# Antibody Fv variants against the toxin RelE

The target is the addiction module toxin RelE from the DPANN group.

Target sequence: MKKYKVFRSIGFQEEIAKYDKSIQDRVDKIEDKLVDNPEYGNPLGAKWFRESRFENYRIYFLIYEELDAIYIVAISGKKDQQKTINTIKIFLEFFRDEIEKLVRENSSQDEES

Starting Fv, with heavy chain (HC) and light chain (LC) each numbered sequentially: VH: EVQLVESGGGLVQPGGSLRLSCAASGFTIEYLYMNWVRQAPGKGLEWVGEIQTEENGYTTHYAESVKGRFTISRDDSKNSLYLQMNSLKTEDTAVYYCARKGPGGTPFLFQLLDLIPWGQGTTVTVSS VL: DIVMTQTPLSLSVTPGQPASISCKSSQSLLDDDGDTQLNWVLQKPGQSPQRLIYEVSNRVSGVPDRFSGSGSGTDFTLKISRVEAEDVGVYYCMQTLDLWTFGQGTKLEIK

This is the structural model for those sequences.
């Protein structure tokens, strides 16, 4: 079974910190599920771009199979879903560059330690 | 790098035509409303027009001063915006900028849209 | 058409002192989502315009916290708490509710 490493964008981490602990805990549980099952949640027009819903919220993540990485990039309510999807699509190249850097940095730290 | 780059400016006689381009890199324009803004020498900023997305039927709007003479178009597959300027007048002499209007969203994603600066501009001079 | 009116059109400020620029719209800039579509843009000498403030009071990422926006209805204000040499340029208010309209601009200079 292929295991994925789950990363958070800086912006997602800053946004989620504004939510109460119960919401943060649910995000943590979703991340744990993603490690073993990257296709958890619903596809958003492609298998590599998905959302996971809980209560009235959605988190959005990108799957980089060639990097064994998942990148959580946003959280929204239902009202902002389409705006959020469109904005993520605008910045797919930006997110790709970020995750590639994060994966390299993670691998370099592991080798040094 | 996230950027917008205008090109195609130059010197043209009154009554002539010119086609400007705006190329995007580091992001895609497909879901963005795109705008042209101009600035005559020593003057303030003037909105020229907008083009909406495929979802909105690529609807365009123009400032009254350019309506009927200028046409905005886009090619999302080339990540580019265009301004066709016909029947040019000396009053059209300006630096032309392209700029985006984003879809909005959550506060963090709105900050990502802030990474998209206005372009550097391209100069159009209409004179005899 | 929405008309945007700025005052003053020119402002000369001693470094370290505050500056304030007023912008009035001919009609409310409140959109259907409850957001007010008033923005501030700075054009530094020899540069293209850059965004400073959106939706009245929200600073664009990377804009120093000495810049603040306020206002409601049709009356809006940009304040710089302590003007620095790098703040020189022309400041525009801009509405984005119904197409785009710019104010006349306010030229900020250092004494």
């Amino acid at each position: 079974m292929k295991k994925y490493k789950v990363f958070r964008s800086i912006g997602f981490q800053e946004e989620i910190a504004k939510y109460d602990k119960s919401i943060q805990d649910r995000v943590d549980k979703i991340e744990d599920k993603l490690v073993d099952n990257p296709e958890y949640g619903n596809p958003l027009g492609a298998k590599w771009f998905r959302e996971s819903r809980f209560e009235n919220y959605r988190i959005y993540f990108l799957i980089y199979e060639e990097l064994d990485a998942i990148y959580i990039v946003a959280i929204s309510g239902k009202k902002d879903q389409q705006k959020t999807i469109n904005t993520i699509k605008i910045f797919l190249e930006f997110f790709r560059d970020e995750i590639e850097k994060l994966v390299r940095e993670n691998s370099s730290q592991d080798e040094e330690s | 790098e996230v950027q917008l780059v205008e090109s195609g400016g130059g010197l043209v006689q009154p009554g002539g035509s010119l086609r400007l381009s705006c190329a995007a890199s580091g992001f895609t324009i497909e879901y963005l409303y795109m705008n042209w803004v101009r600035q005559a020498p020593g003057k303030g900023l003037e909105w020229v027009g907008e083009i909406q997305t495929e979802e909105n039927g690529y609807t365009t709007h123009y400032a009254e001063s350019v309506k009927g003479r200028f046409t905005i178009s886009r090619d999302d597959s080339k990540n580019s915006l265009y301004l066709q300027m016909n029947s040019l007048k000396t009053e059209d002499t300006a630096v032309y900028y392209c700029a985006r209007k984003g879809p909005g969203g959550t506060p963090f994603l709105f900050q990502l849209l802030d990474l998209i600066p206005w372009g550097q501009g391209t100069t159009v001079t209409v004179s005899s | 058409d929405i008309v945007m009116t700025q005052t003053p059109l020119s402002l000369s400020v001693t470094p370290g002192q505050p500056a304030s620029i007023s912008c009035k719209s001919s009609q409310s800039l409140l959109d259907d989502d409850g957001d007010t579509q008033l923005n501030w843009v700075l054009q530094k000498p020899g540069q293209s315009p850059q965004r400073l403030i959106y939706e009245v009071s929200n600073r664009v990422s990377g804009v120093p916290d000495r810049f603040s926006g306020s206002g409601s209805g049709t009356d809006f204000t940009l304040k710089i708490s302590r003007v620095e040499a790098e703040d020189v340029g022309v400041y525009y208010c801009m509405q984005t509710l119904d197409l785009w309209t710019f104010g006349q601009g306010t030229k900020l200079e250092i004494k």

Nothing here comes from an assay: all structures and effects on binding are computed predictions.

## 1. HC Y31I + HC G104Y

In the starting design, our first parent, HC Tyr31 lies against target Asn86, Lys89 and Ile90, while HC Gly104 grazes target Lys83. The predicted binding outlook is negative, so the parent stays.

HC Ile31 keeps target Asn86 and Ile90 but loses Lys89, and HC Tyr104 finds no lasting partner. The shorter reach of isoleucine may be responsible, as may the loss of a flexible glycine in CDR-H3.

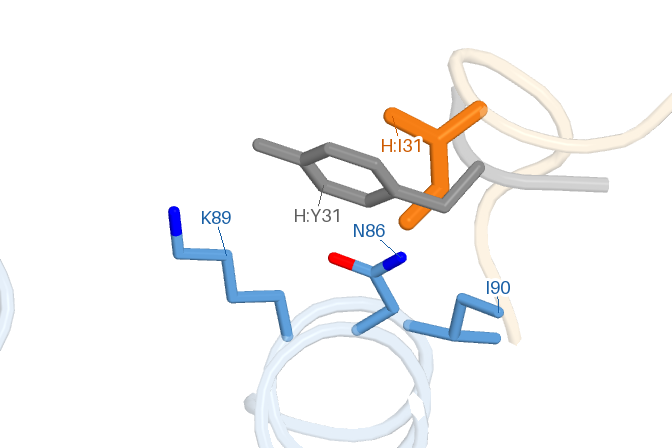
HC Y31I beside target Asn86, Lys89 and Ile90, with the old side chain gray, the new one orange and target residues blue. In every panel, a dashed line is a polar contact in that particular model; the text goes by what most predictions agree on, which may be fewer bonds.

## 2. HC G105W + HC L109H

HC Gly105 has no regular contact with the target, whereas HC Leu109 nestles among target Ala74, Thr84, Thr87 and Ile88. Predicted binding, given these replacements, drops steeply, and the candidate is set aside.

No reliable bound arrangement emerges. Polar histidine plausibly suits this patch less well than leucine, though the bulky tryptophan could also distort the loop.

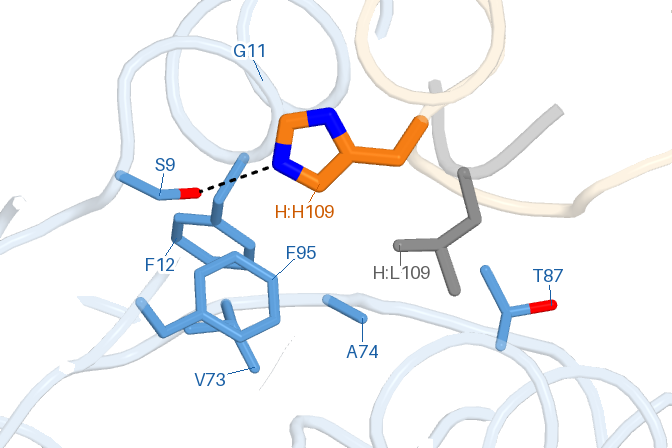
HC L109H with target Ser9, Gly11, Phe12, Val73, Ala74, Thr87 and Phe95.

## 3. HC T106S + HC F108W

HC Thr106 has no steady partner, and HC Phe108 rests on target Gly11. Swapped into the parent, this pair is expected to impair binding, so neither is kept.

HC Ser106 remains unengaged, and HC Trp108 only brushes target Gly11 and Glu15. A helical glycine leaves backbone exposed for a ring to lie on, and the larger indole seems to settle there less well in this candidate.

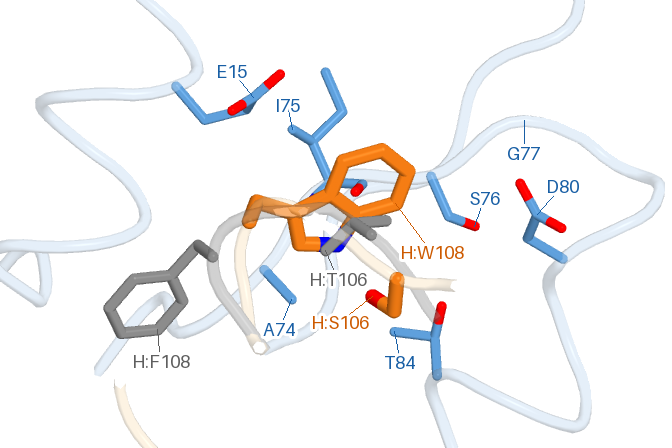
HC T106S + HC F108W near target residues including Glu15, Ala74, Ser76 and Asp80.

## 4. HC L112I + LC D33Y

HC Leu112 sits against an aromatic cluster formed by target Phe91, Phe94 and Phe95. LC Asp33, in CDR-L1, makes no consistent contact. With these replacements, the binder is predicted to hold the target far less firmly, and the parent stands.

The complex is too uncertain to read contacts from. Isoleucine is similarly hydrophobic but branches closer to the backbone, so shape may matter at this cluster. The LC replacement could equally contribute.

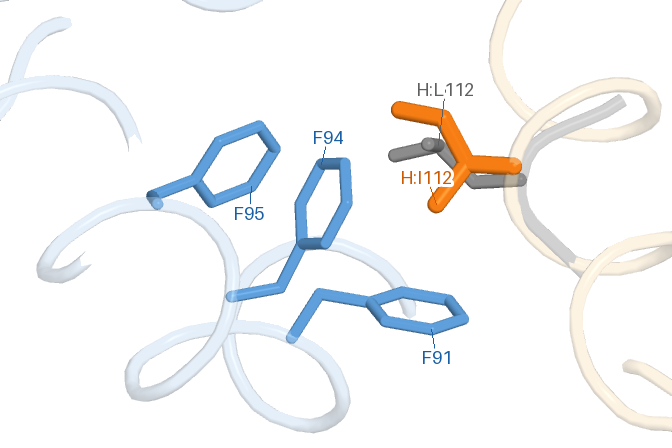
HC L112I with target Phe91, Phe94 and Phe95.

## 5. HC F27D + HC Y31L

Both positions are in CDR-H1, where HC Phe27 covers target Ile90 and Phe91, and HC Tyr31 meets target Asn86, Lys89 and Ile90. The computed outlook for binding is negative, and the pair is dropped.

The binder shifts on the target. HC Asp27 only skims target Ile90, and HC Leu31 moves to target Lys83. HC Thr28 and Leu32 lose target Ile90, and HC Leu112 loses target Phe95, although LC Ser61 gains a hydrogen bond to target Asp97. Placing a carboxylate against a hydrophobic surface probably helps dislodge the loop.

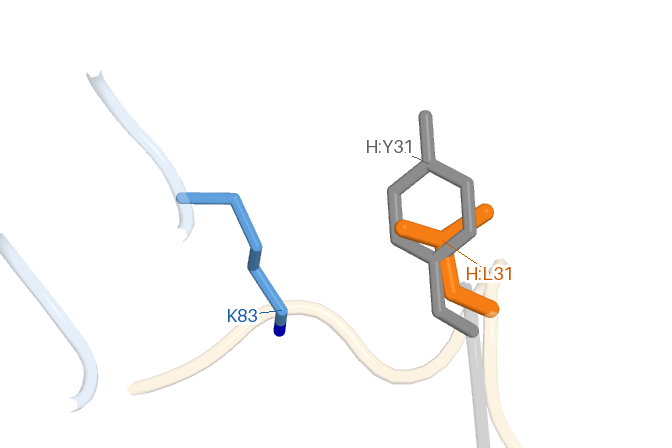
HC Y31L near target Lys83, with the old binder overlaid on the new pose.

## 6. HC L32Y + HC I116L

HC Leu32 touches target Ile90, and HC Ile116 touches target Phe91. Given this pair, modelled binding falls a long way, so the parent is unchanged.

The candidate cannot be placed on the target with confidence. Both replacements alter side-chain shape against the same hydrophobic patch, which suggests a snug fit there, but their effects cannot be separated.

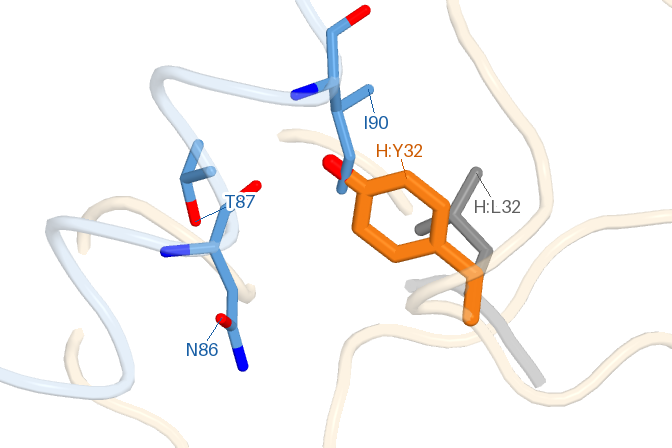
HC L32Y near target Asn86, Thr87 and Ile90, with the variant superimposed on the parent's pose.

## 7. HC P103Q + HC F108L + HC L113W

Within CDR-H3, HC Pro103 has no stable contact, HC Phe108 lies on target Gly11, and HC Leu113 meets target Thr87 and Phe91. Introduced into the parent, these replacements weaken predicted binding and are discarded.

HC Gln103 grazes target Lys83 and Asn86, HC Leu108 adds target Ala74, and HC Trp113 adds target Ile90. Meanwhile HC Tyr31 loses target Asn86. The added contacts do not explain the result, though crowding by tryptophan or the missing ring at HC 108 might.

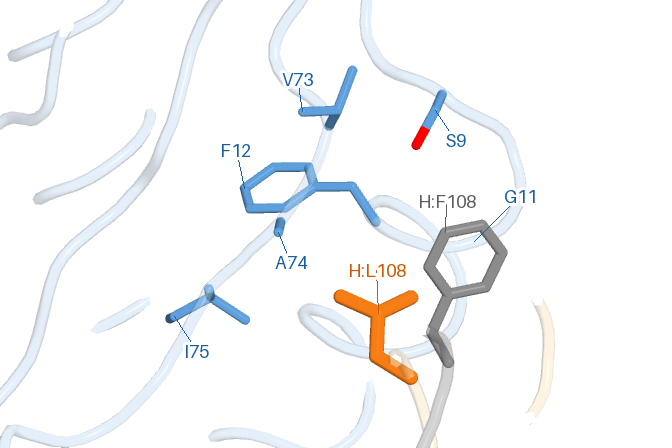
HC F108L with target Ser9, Gly11, Phe12, Val73, Ala74 and Ile75.

## 8. HC T28D + HC Y31R + HC F108N

HC Thr28 shares a backbone-to-backbone hydrogen bond with target Ile90. HC Tyr31 covers target Asn86, Lys89 and Ile90, and HC Phe108 covers target Gly11. With all three replaced, the binder's expected hold is much weaker, and the parent remains.

There is no trustworthy pose to inspect. Trading aromatic rings for polar side chains probably sacrifices packing, and the arginine may also be repelled by target Lys89.

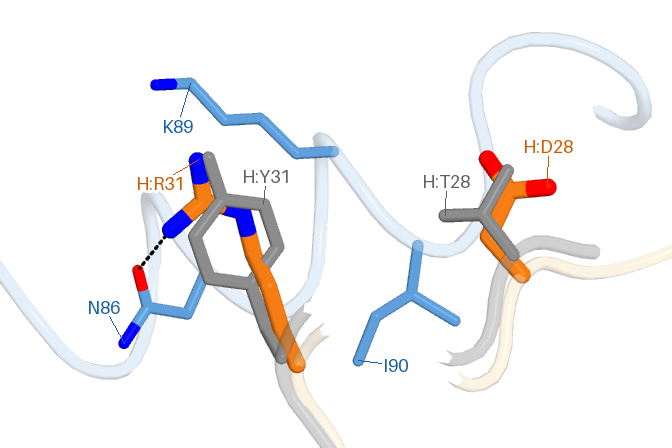
HC T28D + HC Y31R beside target Asn86, Lys89 and Ile90.

## 9. HC G26A + HC G104D + HC G105P

HC Gly26 lightly touches target Glu93 and Phe94, HC Gly104 skims target Lys83, and HC Gly105 has no settled partner. The modelled binding outlook is unfavorable, so none is carried forward.

The backbone of HC Ala26 hydrogen-bonds to target Glu93 and the backbone of target Phe94, and HC Phe108 gains target Glu15. HC Asp104 and Pro105 only graze target Lys83 and Thr87, respectively. These contacts do not account for the decline. The cost may be strain, since glycine allows backbone angles that other residues resist.

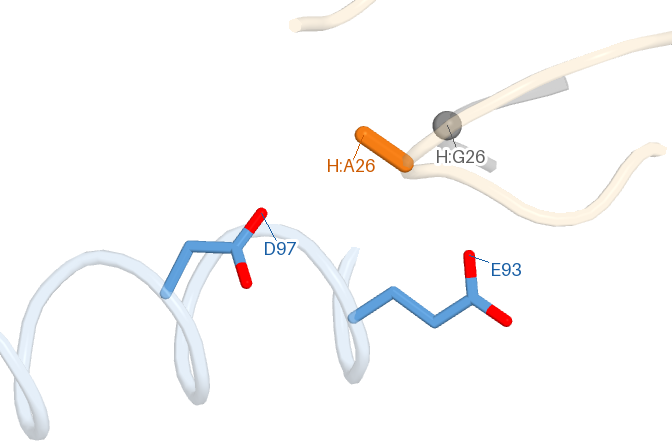
HC G26A with target Glu93 and Asp97.

## 10. HC Q52E + HC F110K

Neither HC Gln52 in CDR-H2 nor HC Phe110 in CDR-H3 consistently touches the target. Predicted binding, given these replacements, rises, and this candidate becomes the parent.

The new residues make no steady contact either. Elsewhere, HC Thr106 gains target Asp80 and HC Phe108 gains target Glu15 and Ala74, while HC Leu112 loses target Phe94. The benefit looks indirect, perhaps a change in how CDR-H3 sits, and cannot be assigned to either replacement alone.

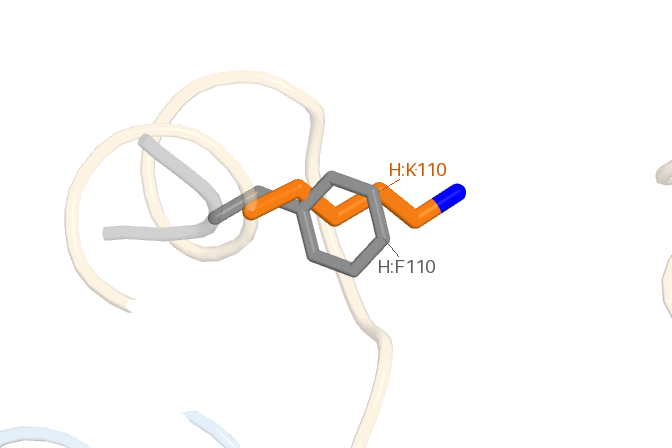
HC F110K, with no target residue near enough to draw.

## 11. HC G104E + HC F108K

HC Gly104 brushes target Lys83, and HC Phe108 now lies against target Gly11, Glu15 and Ala74. Swapped into the new parent, the pair severely impairs computed binding and is not retained.

HC Glu104 still only brushes target Lys83. HC Lys108 keeps target Glu15 but leaves Gly11 and Ala74, and its charge comes close to target Lys18. HC Thr106, Leu109 and Leu113 lose target Asp80, Lys83 and Thr87, respectively. Charge repulsion and lost ring packing are likely contributors.

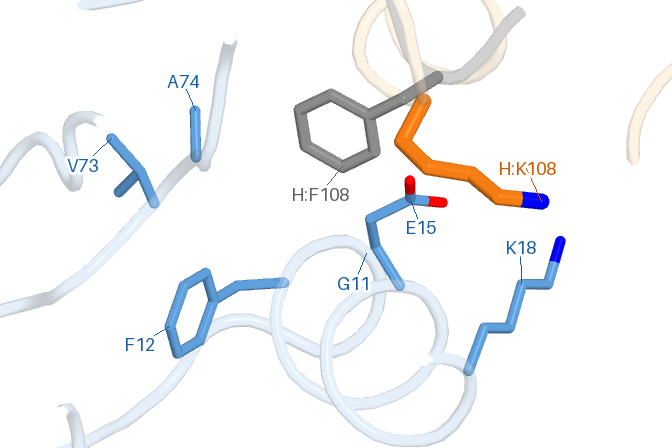
HC F108K with target Gly11, Phe12, Glu15, Lys18, Val73 and Ala74.

## 12. HC Y33D + HC F108W

HC Tyr33 has no persistent contact, while HC Phe108 meets target Gly11, Glu15 and Ala74. With this pair, the binder is predicted to hold the target about as firmly, and the parent is kept.

HC Asp33 stays unengaged. HC Trp108 rests on target Gly11 and hydrogen-bonds to the backbone of target Val73, amid mixed gains and losses nearby. Compared with candidate 3, this suggests that tryptophan can fit here, depending on the surrounding sequence.

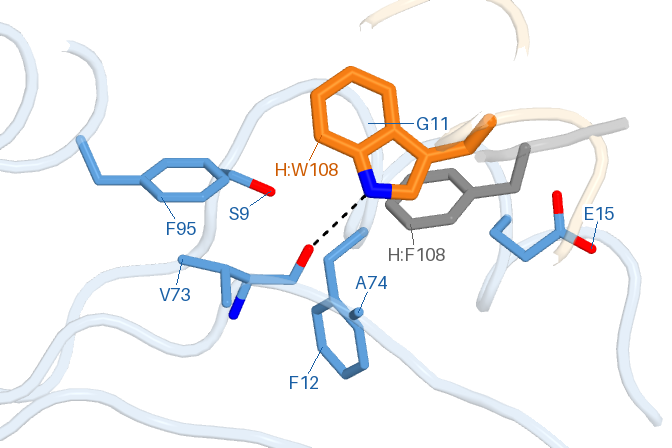
HC F108W among target residues including Gly11, Glu15, Val73 and Ala74.

## 13. HC Y31N + HC T106Y

HC Tyr31 spans target Asn86, Lys89 and Ile90, and HC Thr106 touches target Asp80. The predicted outlook for binding is strongly negative, so the parent stays.

HC Asn31 keeps target Asn86 and Ile90 and hydrogen-bonds to the former's backbone, but loses target Lys89. HC Tyr106 has no stable partner, HC Phe108 leaves target Gly11, and HC Leu113 leaves target Thr87. The new hydrogen bond and some fresh CDR-H3 packing apparently cannot repay those losses.

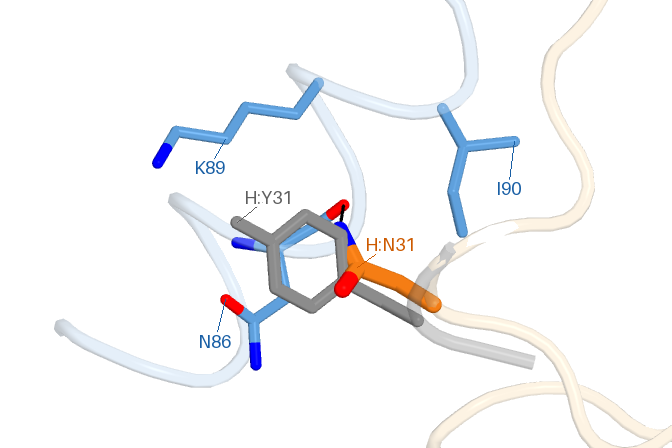
HC Y31N beside target Asn86, Lys89 and Ile90.

## 14. HC F27R + LC L97D

HC Phe27 lies on target Ile90 and Phe91, while LC Leu97, in CDR-L3, has no regular contact. Expected binding rises with these replacements, making this candidate the parent.

HC Arg27 keeps the same partners, presumably through the long aliphatic stretch that aspartate lacks in candidate 5. LC Asp97 remains unengaged. HC Pro103 gains target Asn86, and the HC Gly104 backbone hydrogen-bonds to target Thr87. HC Thr28 trades its hydrogen bond with target Ile90 for packing, and HC Thr106 loses target Asp80. A reseated CDR-H3 may explain the gain, with either replacement as the cause.

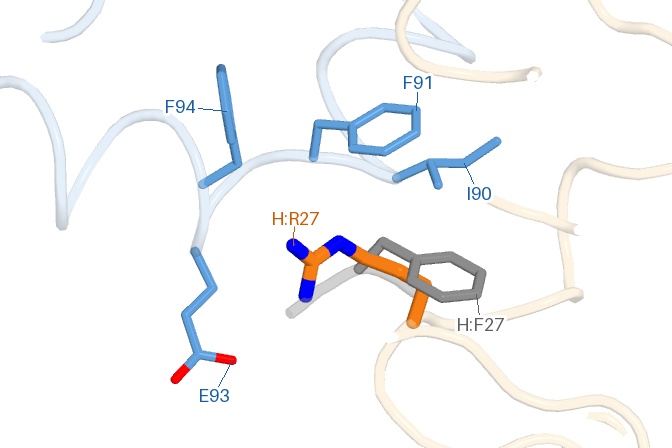
HC F27R with target Ile90, Phe91, Glu93 and Phe94.

## 15. HC R27F + HC F108Y + HC D114Q

HC Arg27 covers target Ile90 and Phe91. In this parent, HC Phe108 touches target Gly11 and Phe94 and makes a backbone hydrogen bond to target Glu15, while HC Asp114 has no steady partner. Swapped in together, the replacements boost predicted binding, and all are carried forward.

The restored HC Phe27 covers the same residues, and HC Thr28 regains its backbone hydrogen bond with target Ile90. HC Tyr108 rests only on target Gly11, HC Gln114 is unengaged, and HC Leu109 loses target Ile88. The recovered bond may help, but the contacts single out no one replacement.

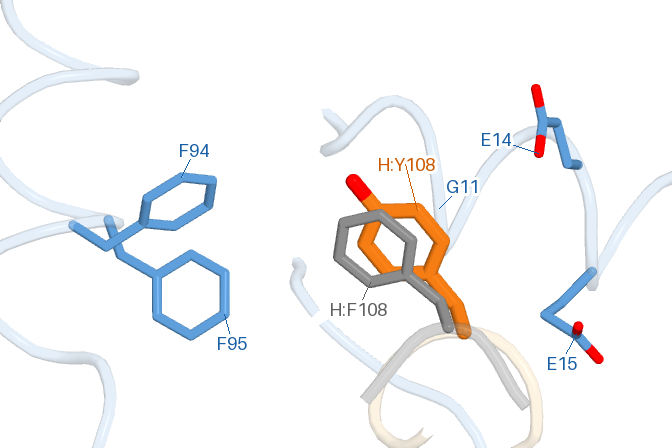
HC F108Y with target Gly11, Glu14, Glu15, Phe94 and Phe95.

## 16. HC L115M + LC W100L

HC Leu115 now only grazes target Phe94, and LC Trp100, in CDR-L3, makes no lasting contact. With this pair, the modelled hold on the target is about as firm as before, and the parent is retained.

Neither new residue engages steadily, although HC Leu109 regains target Ile88 and LC Asp33 settles against target Lys83. Both replaced positions seem peripheral enough to tolerate these hydrophobic alternatives.

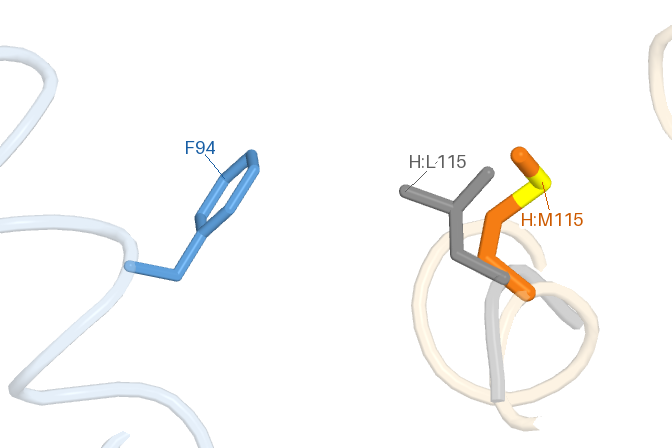
HC L115M near target Phe94.

## 17. HC L32T + HC L112Q

HC Leu32 meets target Ile90, and HC Leu112 sits against target Phe91, Phe94 and Phe95. Given these replacements, computed binding drops sharply, and the parent stands.

HC Thr32 still touches target Ile90, but HC Gln112 keeps only target Phe91, which HC Phe27 loses. A polar amide is probably a poor match for the aromatic cluster, though the smaller threonine may share the blame.

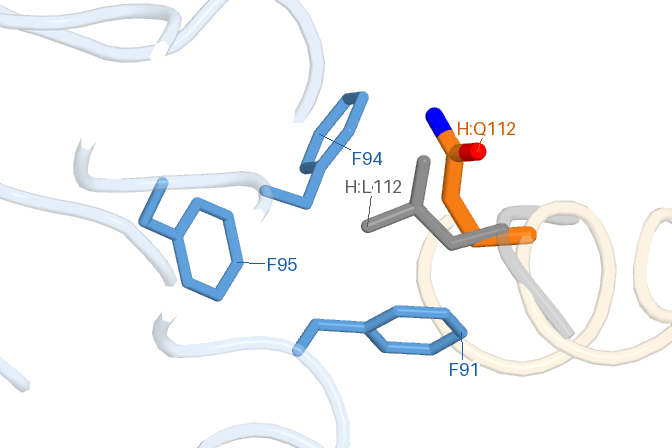
HC L112Q with target Phe91, Phe94 and Phe95.

## The best design and what RelE wants from a binder

Candidate 15 is the best overall and is predicted to bind far better than the start, with a confidently modelled interface. It carries HC Q52E + HC F108Y + HC F110K + HC D114Q + LC L97D, with HC 27 back at phenylalanine.

Final sequence: VH: EVQLVESGGGLVQPGGSLRLSCAASGFTIEYLYMNWVRQAPGKGLEWVGEIETEENGYTTHYAESVKGRFTISRDDSKNSLYLQMNSLKTEDTAVYYCARKGPGGTPYLKQLLQLIPWGQGTTVTVSS VL: DIVMTQTPLSLSVTPGQPASISCKSSQSLLDDDGDTQLNWVLQKPGQSPQRLIYEVSNRVSGVPDRFSGSGSGTDFTLKISRVEAEDVGVYYCMQTDDLWTFGQGTKLEIK

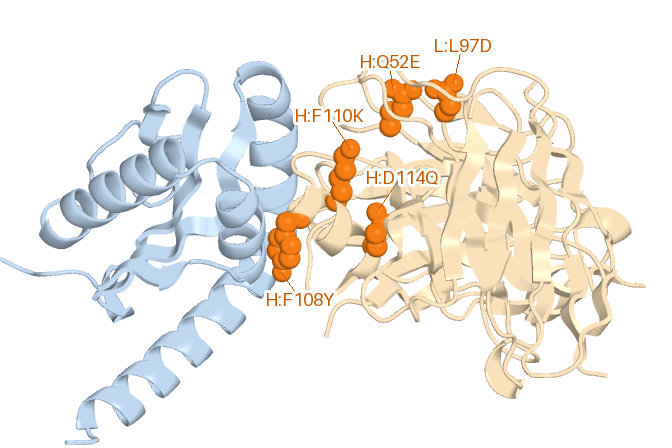
The final complex, with the target pale blue, the binder pale orange and side chains that differ from the start as orange spheres.

The predictions favor hydrophobic coverage of the helical surface around target Ile90, Phe91, Phe94 and Phe95. CDR-H1 supplies HC Phe27, Tyr31 and Leu32, plus the backbone hydrogen bond from HC Thr28. CDR-H3 supplies HC Leu112, Leu113 and Ile116, with HC Leu109 alongside on target Thr84 and Thr87. Arginine is also compatible with HC 27, whereas every candidate that replaces HC Tyr31 fares worse.

They also favor an aromatic ring at HC 108 over target Gly11, and glycine at HC 104, whose backbone bonds to target Thr87. LC Asp33 forms a salt bridge with target Lys83 in the final model and looks worth keeping. Polar or charged residues at HC 52, 110 and 114 and LC 97 accompany the gains without steady contacts of their own.

Since replacements always come in groups, the warnings for single positions are inferences. The predictions argue against polar side chains at HC 109 or 112, aspartate at HC 27, lysine at HC 108 near target Lys18, replacing the CDR-H3 glycines, and assuming that leucine and isoleucine are interchangeable against the target's aromatic cluster.